# Shaping a minibinder against a Microbulbifer monooxygenase

The target is an antibiotic biosynthesis monooxygenase from Microbulbifer, possibly one domain of the full protein. The site is a mostly helical surface with loops at one end.

Target sequence: MNHNLFIIARISPKAEFFEQAKQAILSIVPNTLKEEGCLQFAVHEDGECLFLYEEWRSQEDLDKHYAMPYIAPIFEAYQEWLKEPVEINKLERLA

Starting minibinder, 93 residues: MIALSSASARAARRFRRRLRRSPAARRDRRGAKREVRSFLPGVERDYRQAMRAARALVESGDGSPEGRELNSSLLDFIQELMRKIIMARKLLD

Predicted starting complex, target first:
Amino acid sequence: MNHNLFIIARISPKAEFFEQAKQAILSIVPNTLKEEGCLQFAVHEDGECLFLYEEWRSQEDLDKHYAMPYIAPIFEAYQEWLKEPVEINKLERLA
Amino acid sequence: MIALSSASARAARRFRRRLRRSPAARRDRRGAKREVRSFLPGVERDYRQAMRAARALVESGDGSPEGRELNSSLLDFIQELMRKIIMARKLLD
Repeated sequence: MNHNLFIIARISPKAEFFEQAKQAILSIVPNTLKEEGCLQFAVHEDGECLFLYEEWRSQEDLDKHYAMPYIAPIFEAYQEWLKEPVEINKLERLA
Repeated sequence: MIALSSASARAARRFRRRLRRSPAARRDRRGAKREVRSFLPGVERDYRQAMRAARALVESGDGSPEGRELNSSLLDFIQELMRKIIMARKLLD
């Protein structure tokens, strides 16, 4: 039985690149929300990290998202900007 | 009276400092950086190829079970390559 996919991603930029990493994610939000499989895409921050709460219709739709042309520049920049790899947590909804 | 051991204390501190700064530890770090510099361009090429392949797969519209599984495997591979690149660049800083 297929279930919606729930993700929290934690992005840990180097301090000197925090604002750039934030603006880069914010810039792709409008296109991401237009993707048919994107049900939620919310960006939060605590001053040190960025937190993306995401809900996708399926793993297939998330995989398509990662392959979108507007994502590639983000992935490229993050290889320089991040102090640690992105942490991705797949979640089960309980309520 | 008996002469102070302050010269002995300085010698002991110099000896302990030498042990902490062993050439083997420095050579190990330099060797690790050299090894990473050797492999990083290949990992970066694999990343670019994997991203091109993922884009092509999405554009093909292959929704079959095999196409979906291939796409998922390809994106897992991409994430692993990004992880390696980030860690490699952190080491080289």

Every structure and outcome here is computed, and none rests on measured binding.

The binder initially meets the target mainly through its helices 3 and 4. They run from the target's charged Glu60, Asp63 and Lys64, past its aromatic Tyr66 and Phe75, to its loop around Pro85. Each variant is built on the best design so far, the incumbent, and compared with it.

## Helix 3 and the start of helix 4

What does N71L do, early in helix 4? Predicted binding is much stronger, and this variant becomes the incumbent. Asn71 only grazes the target's Asp63 and Lys64, whereas leucine rests against Asp63, and the binder's Arg55 now meets target Pro69. Even charged residues have nonpolar carbons, which leucine probably covers better than a polar amide does.

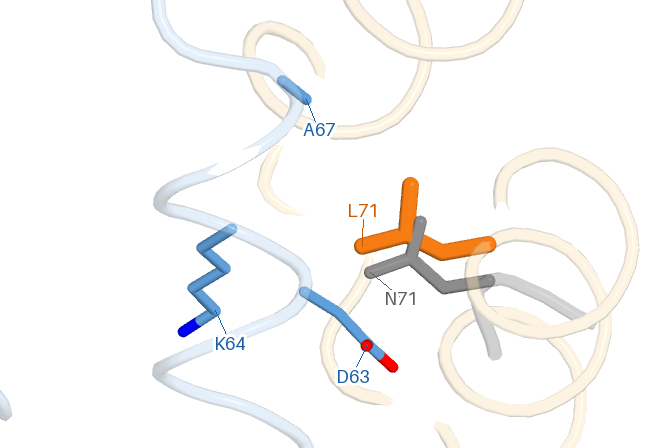
N71L beside target Asp63, Lys64 and Ala67, with the old side chain gray, the new one orange and target residues blue. In every panel, a dashed line is a polar contact in that particular model; a bond that most other predictions lack is treated as absent in the text.

How does A54G in helix 3 fare? Predicted affinity is lower, so Ala54 stays. Both residues barely reach target Ala67, so contacts do not explain the loss, though glycine's flexibility may destabilize the helix.

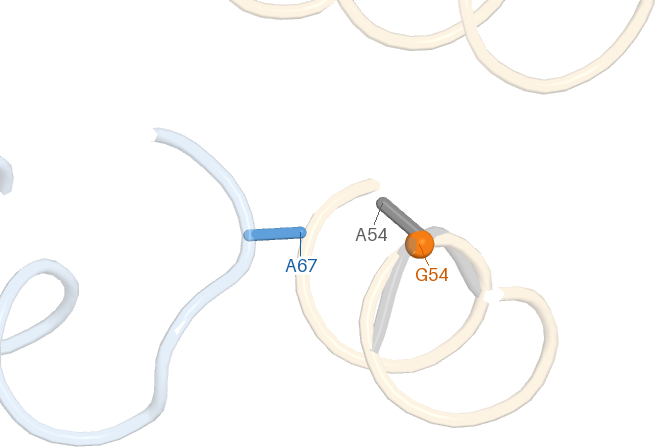
A54G next to target Ala67.

What if helix 3 takes M51R and R55K together? The pair is expected to reduce affinity and is dropped. Arg51 keeps methionine's contacts with target Ala72 and Phe75 and adds a hydrogen bond to the target's Tyr66 backbone, while binder Ile78 also reaches Phe75. Lys55, however, lets go of target Pro69. That loss, or the cost of a charge on a nonpolar patch, may outweigh the gains.

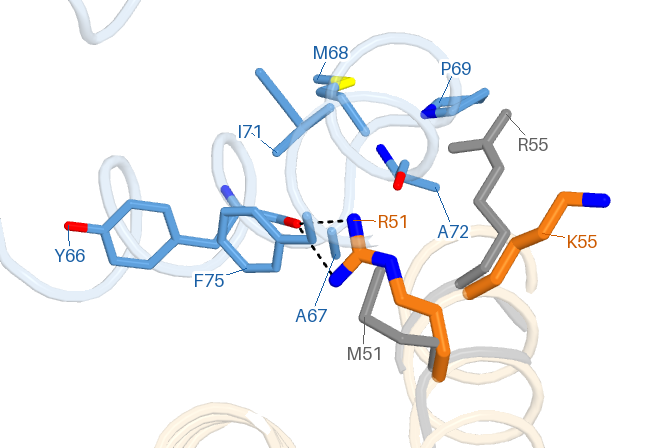
M51R and R55K with target Tyr66, Pro69, Ala72 and Phe75.

What comes of L71W with Q79K? Predicted binding is far weaker, and the incumbent stands. Leu71 lies against target Asp63, and the binder's Gln79 only brushes target Tyr66 and Phe75, but the variant cannot be placed reliably on the target. Tryptophan may be too bulky here, although the new lysine could also be responsible.

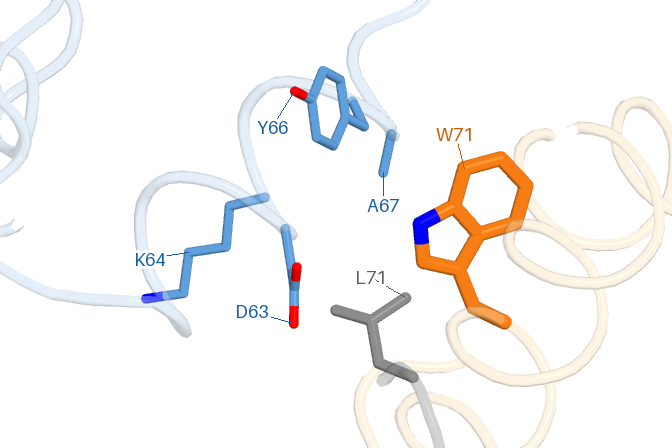
L71W among target Asp63, Lys64, Tyr66 and Ala67.

And R55I with R83E? These mutations are expected to enhance affinity, and both are carried forward. Ile55 touches target Pro69 and Glu83 touches target Pro85, just as the arginines do. Isoleucine plausibly suits proline's nonpolar ring, but the partners are unchanged and neither mutation is tested alone.

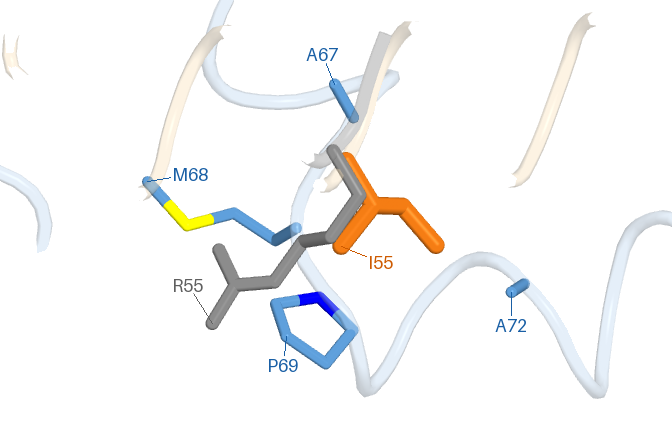
R55I near target Ala67, Met68, Pro69 and Ala72.

## Along helix 4

How does the binder respond to R68D and L75S? The combination is predicted to be severely damaging and is set aside. In the incumbent, Arg68 forms a salt bridge with target Glu60, and Leu75 nestles against target Asp63 and Tyr66. The variant has no dependable bound structure, but aspartate would presumably repel Glu60, and serine would cover little of the tyrosine.

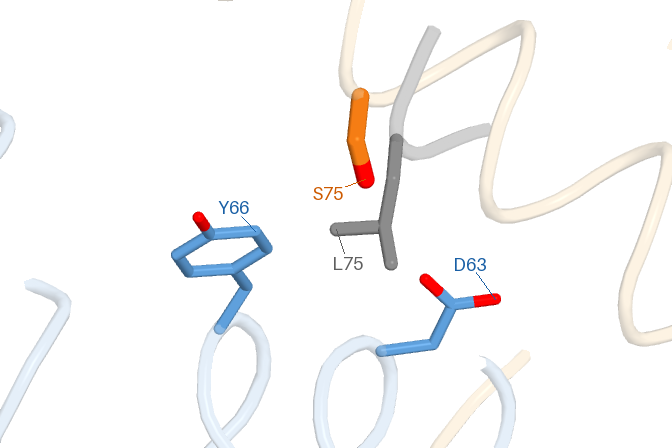
L75S by target Asp63 and Tyr66, with the variant overlaid on the earlier design's pose.

What about L71Y with M82L? Predicted affinity is much lower, so neither is kept. The incumbent's Leu71 now contacts target Asp63 and Lys64, and its Met82 contacts target Phe75, while the variant's placement is uncertain. A second aromatic residue at binder position 71 again suggests crowding, though losing methionine's reach could matter too.

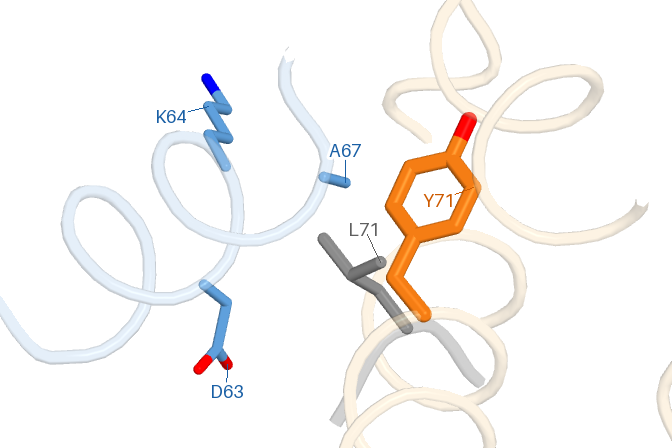
L71Y with target Asp63, Lys64 and Ala67.

What happens when I86L moves a side-chain branch? Predicted binding is about the same, and Ile86 remains. Either isomer fits against target Gln79, Leu82, Glu84 and Pro85. Binder Lys90 gains a hydrogen bond to the target's Lys83 backbone as binder Arg89 loses one to its Gln79 backbone, perhaps an even trade.

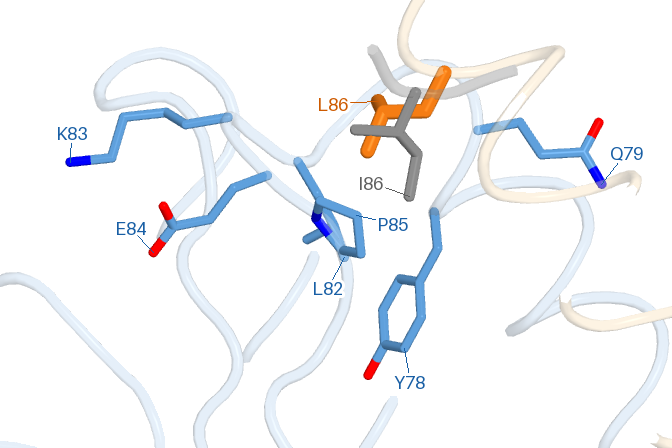
I86L amid target Gln79, Leu82, Glu84 and Pro85.

Where do E83N and K90N lead? Predicted affinity is higher, and both join the incumbent. Asn83 keeps the contact with target Pro85. Whereas Lys90 hardly meets target Lys83, Asn90 lies against it and hydrogen-bonds to target Lys14 and the backbone of target Leu82 and Lys83. Binder Met82 also gains target Tyr78, while target Gln79 loses its Ile86 contact and its backbone bond to Arg89. An amide can both donate and accept hydrogen bonds, which may suit this loop, but the two mutations' effects cannot be separated.

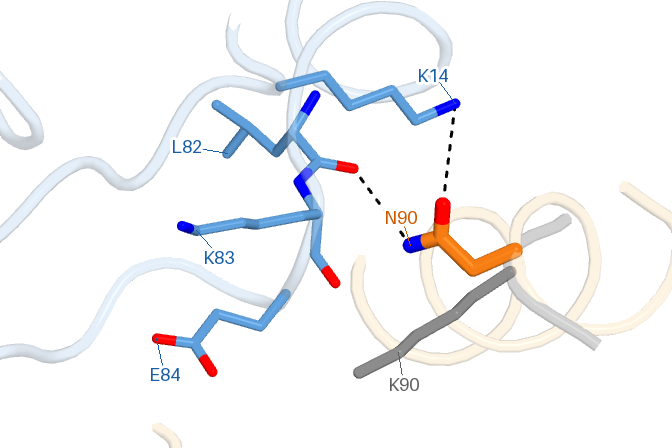
K90N beside target Lys14, Leu82, Lys83 and Glu84.

## The connecting loop and the face of helix 4

What follows from R16F in helix 1 and G63D in the loop before helix 4? Together they are predicted to be advantageous, and both are retained. Neither arginine nor phenylalanine at binder position 16 holds a target contact. Gly63 has none either, but the binder's new Asp63 forms a salt bridge with target Lys64. That pairing may help, though an indirect effect of Phe16 remains possible.

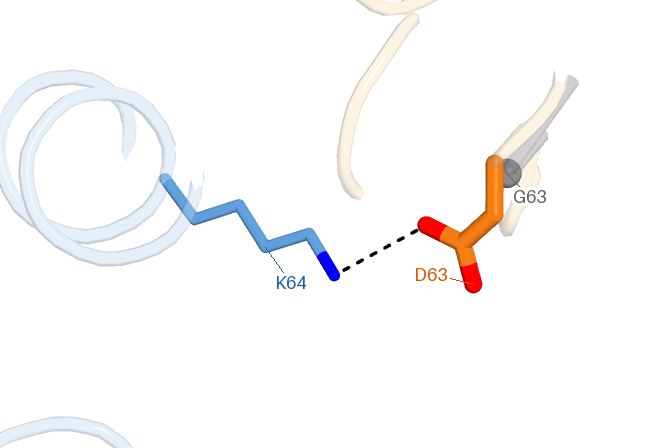
G63D and target Lys64.

How do L75K and R89E compare with this incumbent? Predicted binding is far weaker, and both are discarded. Leu75 sits against target Asp63 and Tyr66, and Arg89 against target Gln79; after the mutations, no trustworthy complex emerges. Lysine might seem a partner for that aspartate, but partly burying its charge could be costly, and the charge reversal at 89 may contribute.

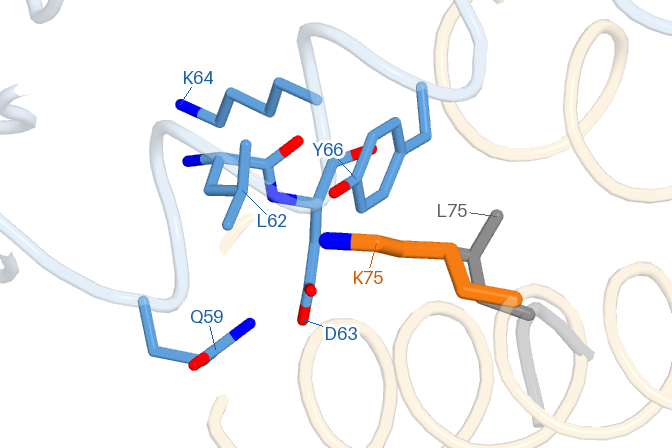
L75K near target Leu62, Asp63 and Tyr66, with the variant superposed on the earlier design's pose.

## The middle and far end of helix 4

What does M87Y change? It is predicted to be tolerated, with affinity essentially level, so Met87 stays. Both side chains lean on target Pro85, suggesting that a ring and a flexible chain serve similarly here.

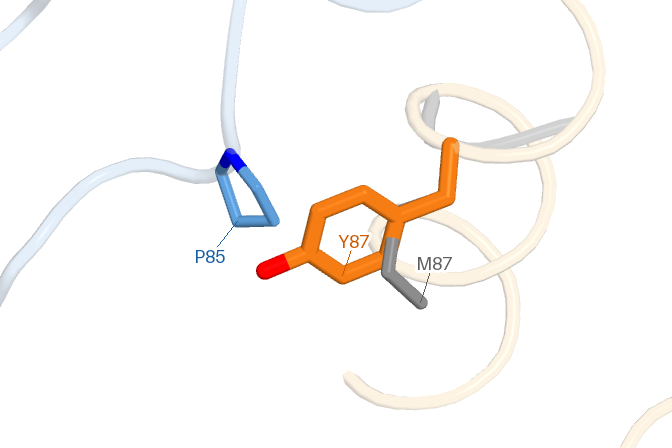
M87Y against target Pro85.

What if I86L returns alongside I85M? This variant is expected to reduce affinity, and both isoleucines remain. Met85 still touches target Gln79, but Leu86 lacks the contact Ile86 now makes with target Tyr78. Binder Met87 also leaves target Pro85, and Asn90 loses its bonds to target Lys14 and Leu82. I86L alone is neutral in an earlier incumbent, so the cause could be Met85, the pairing or the changed surroundings.

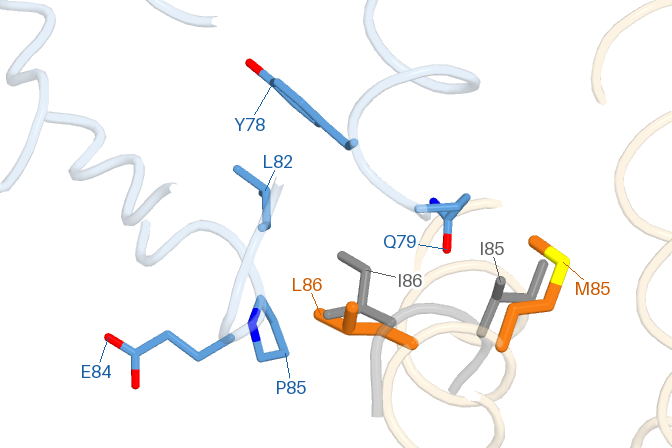
I85M and I86L with target Tyr78, Gln79, Leu82 and Pro85.

How about Y47S in helix 3 with L75I? Predicted affinity hardly moves, leaving the incumbent in place. Tyr47 only skims target Ala72, Phe75, Glu76 and Gln79, and serine skims just the last. Ile75 preserves leucine's contacts with target Asp63 and Tyr66, and binder Ile78 picks up target Phe75. Set beside the serine and lysine variants, this suggests that binder position 75 needs nonpolar bulk more than an exact shape.

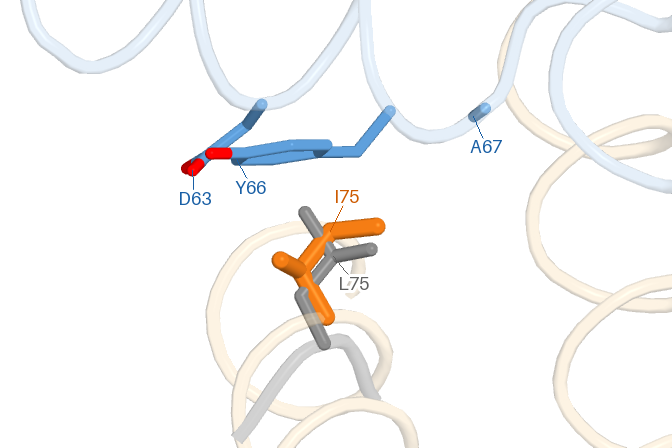
L75I beside target Asp63, Tyr66 and Ala67.

What is the effect of M82S with R89Q? Predicted affinity is much lower, and the pair is rejected. Met82 lies against target Phe75 and Tyr78, whereas Ser82 hydrogen-bonds to the backbone of target Val86. Gln89 gives up arginine's contact with target Gln79 and merely grazes target Lys83 and Glu84. Binder Ile86 loses target Tyr78, and Asn90 its bond to target Lys14. The binder appears to shift, perhaps for want of methionine on the aromatic patch, though R89Q may share the blame.

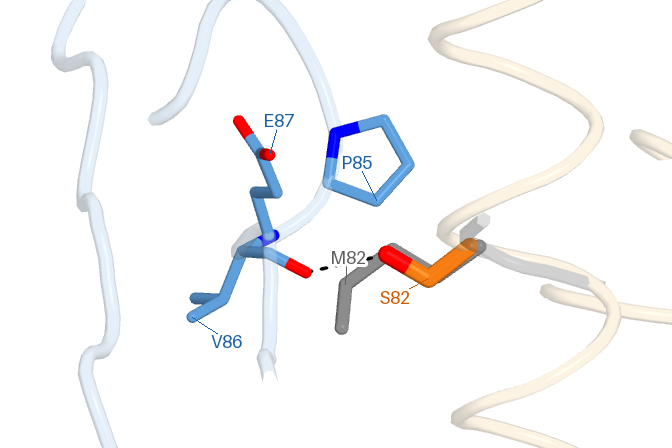
M82S near target Pro85, Val86 and Glu87, with the old binder overlaid on the new pose.

What do R89I and N90L bring? They are predicted to be highly damaging, and the incumbent holds. Arg89 contacts target Gln79 and Asn90 bonds to target Lys14 and the nearby loop backbone, but the variant yields no reliable binding arrangement. Leucine's side chain cannot make those hydrogen bonds, a plausible cause alongside the loss of arginine.

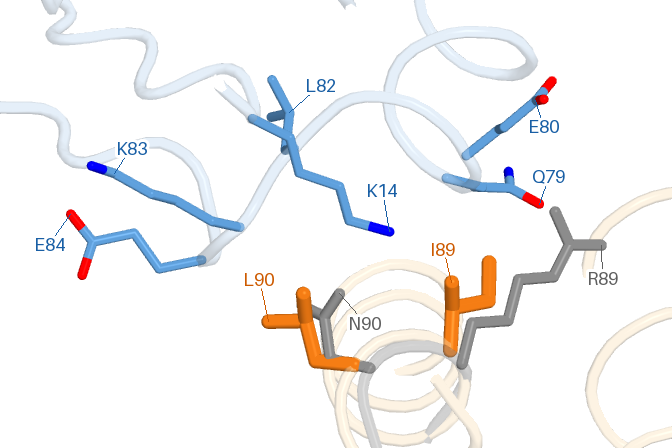
R89I and N90L near target Lys14, Gln79, Leu82 and Lys83, with the variant placed on the earlier design's pose.

## The whole interface

The best design carries R16F, R55I, G63D, N71L, R83N and K90N relative to the start. Its predicted binding is much stronger, and its interface is modelled with confidence.

Final sequence: MIALSSASARAARRFFRRLRRSPAARRDRRGAKREVRSFLPGVERDYRQAMRAAIALVESGDDSPEGRELLSSLLDFIQELMNKIIMARNLLD

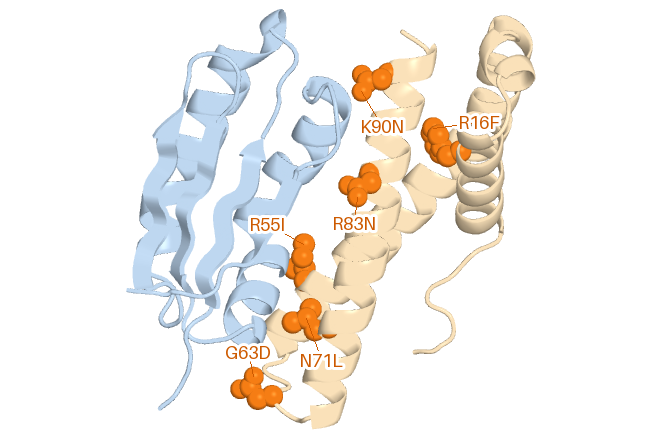
The final complex, with the target pale blue, the binder pale orange and side chains that differ from the start as orange spheres.

The predictions favor an aliphatic core on the binder. Leu71 against target Asp63 and Lys64 has the clearest support, joined by leucine or isoleucine at 75 against target Tyr66. Met51 and Met82 cover target Phe75, Ile55 meets target Pro69, and Ile85 and Ile86 fit the target stretch from Gln79 to Pro85. Binder position 87 accepts methionine or tyrosine.

At the edges, the favored designs use matched polar groups: binder Asp63 for target Lys64, Arg68 beside target Glu60, Arg89 along target Gln79, and Asn90 and Asp93 for target Lys14, with Asn90 also bonding to the loop backbone.

The predictions argue against glycine at binder position 54. Less certainly, because these mutations come in pairs, they disfavor aromatics at 71, serine or lysine at 75, leucine at 90, and replacing the binder's Met51, Arg68, Met82, Ile85 or Arg89.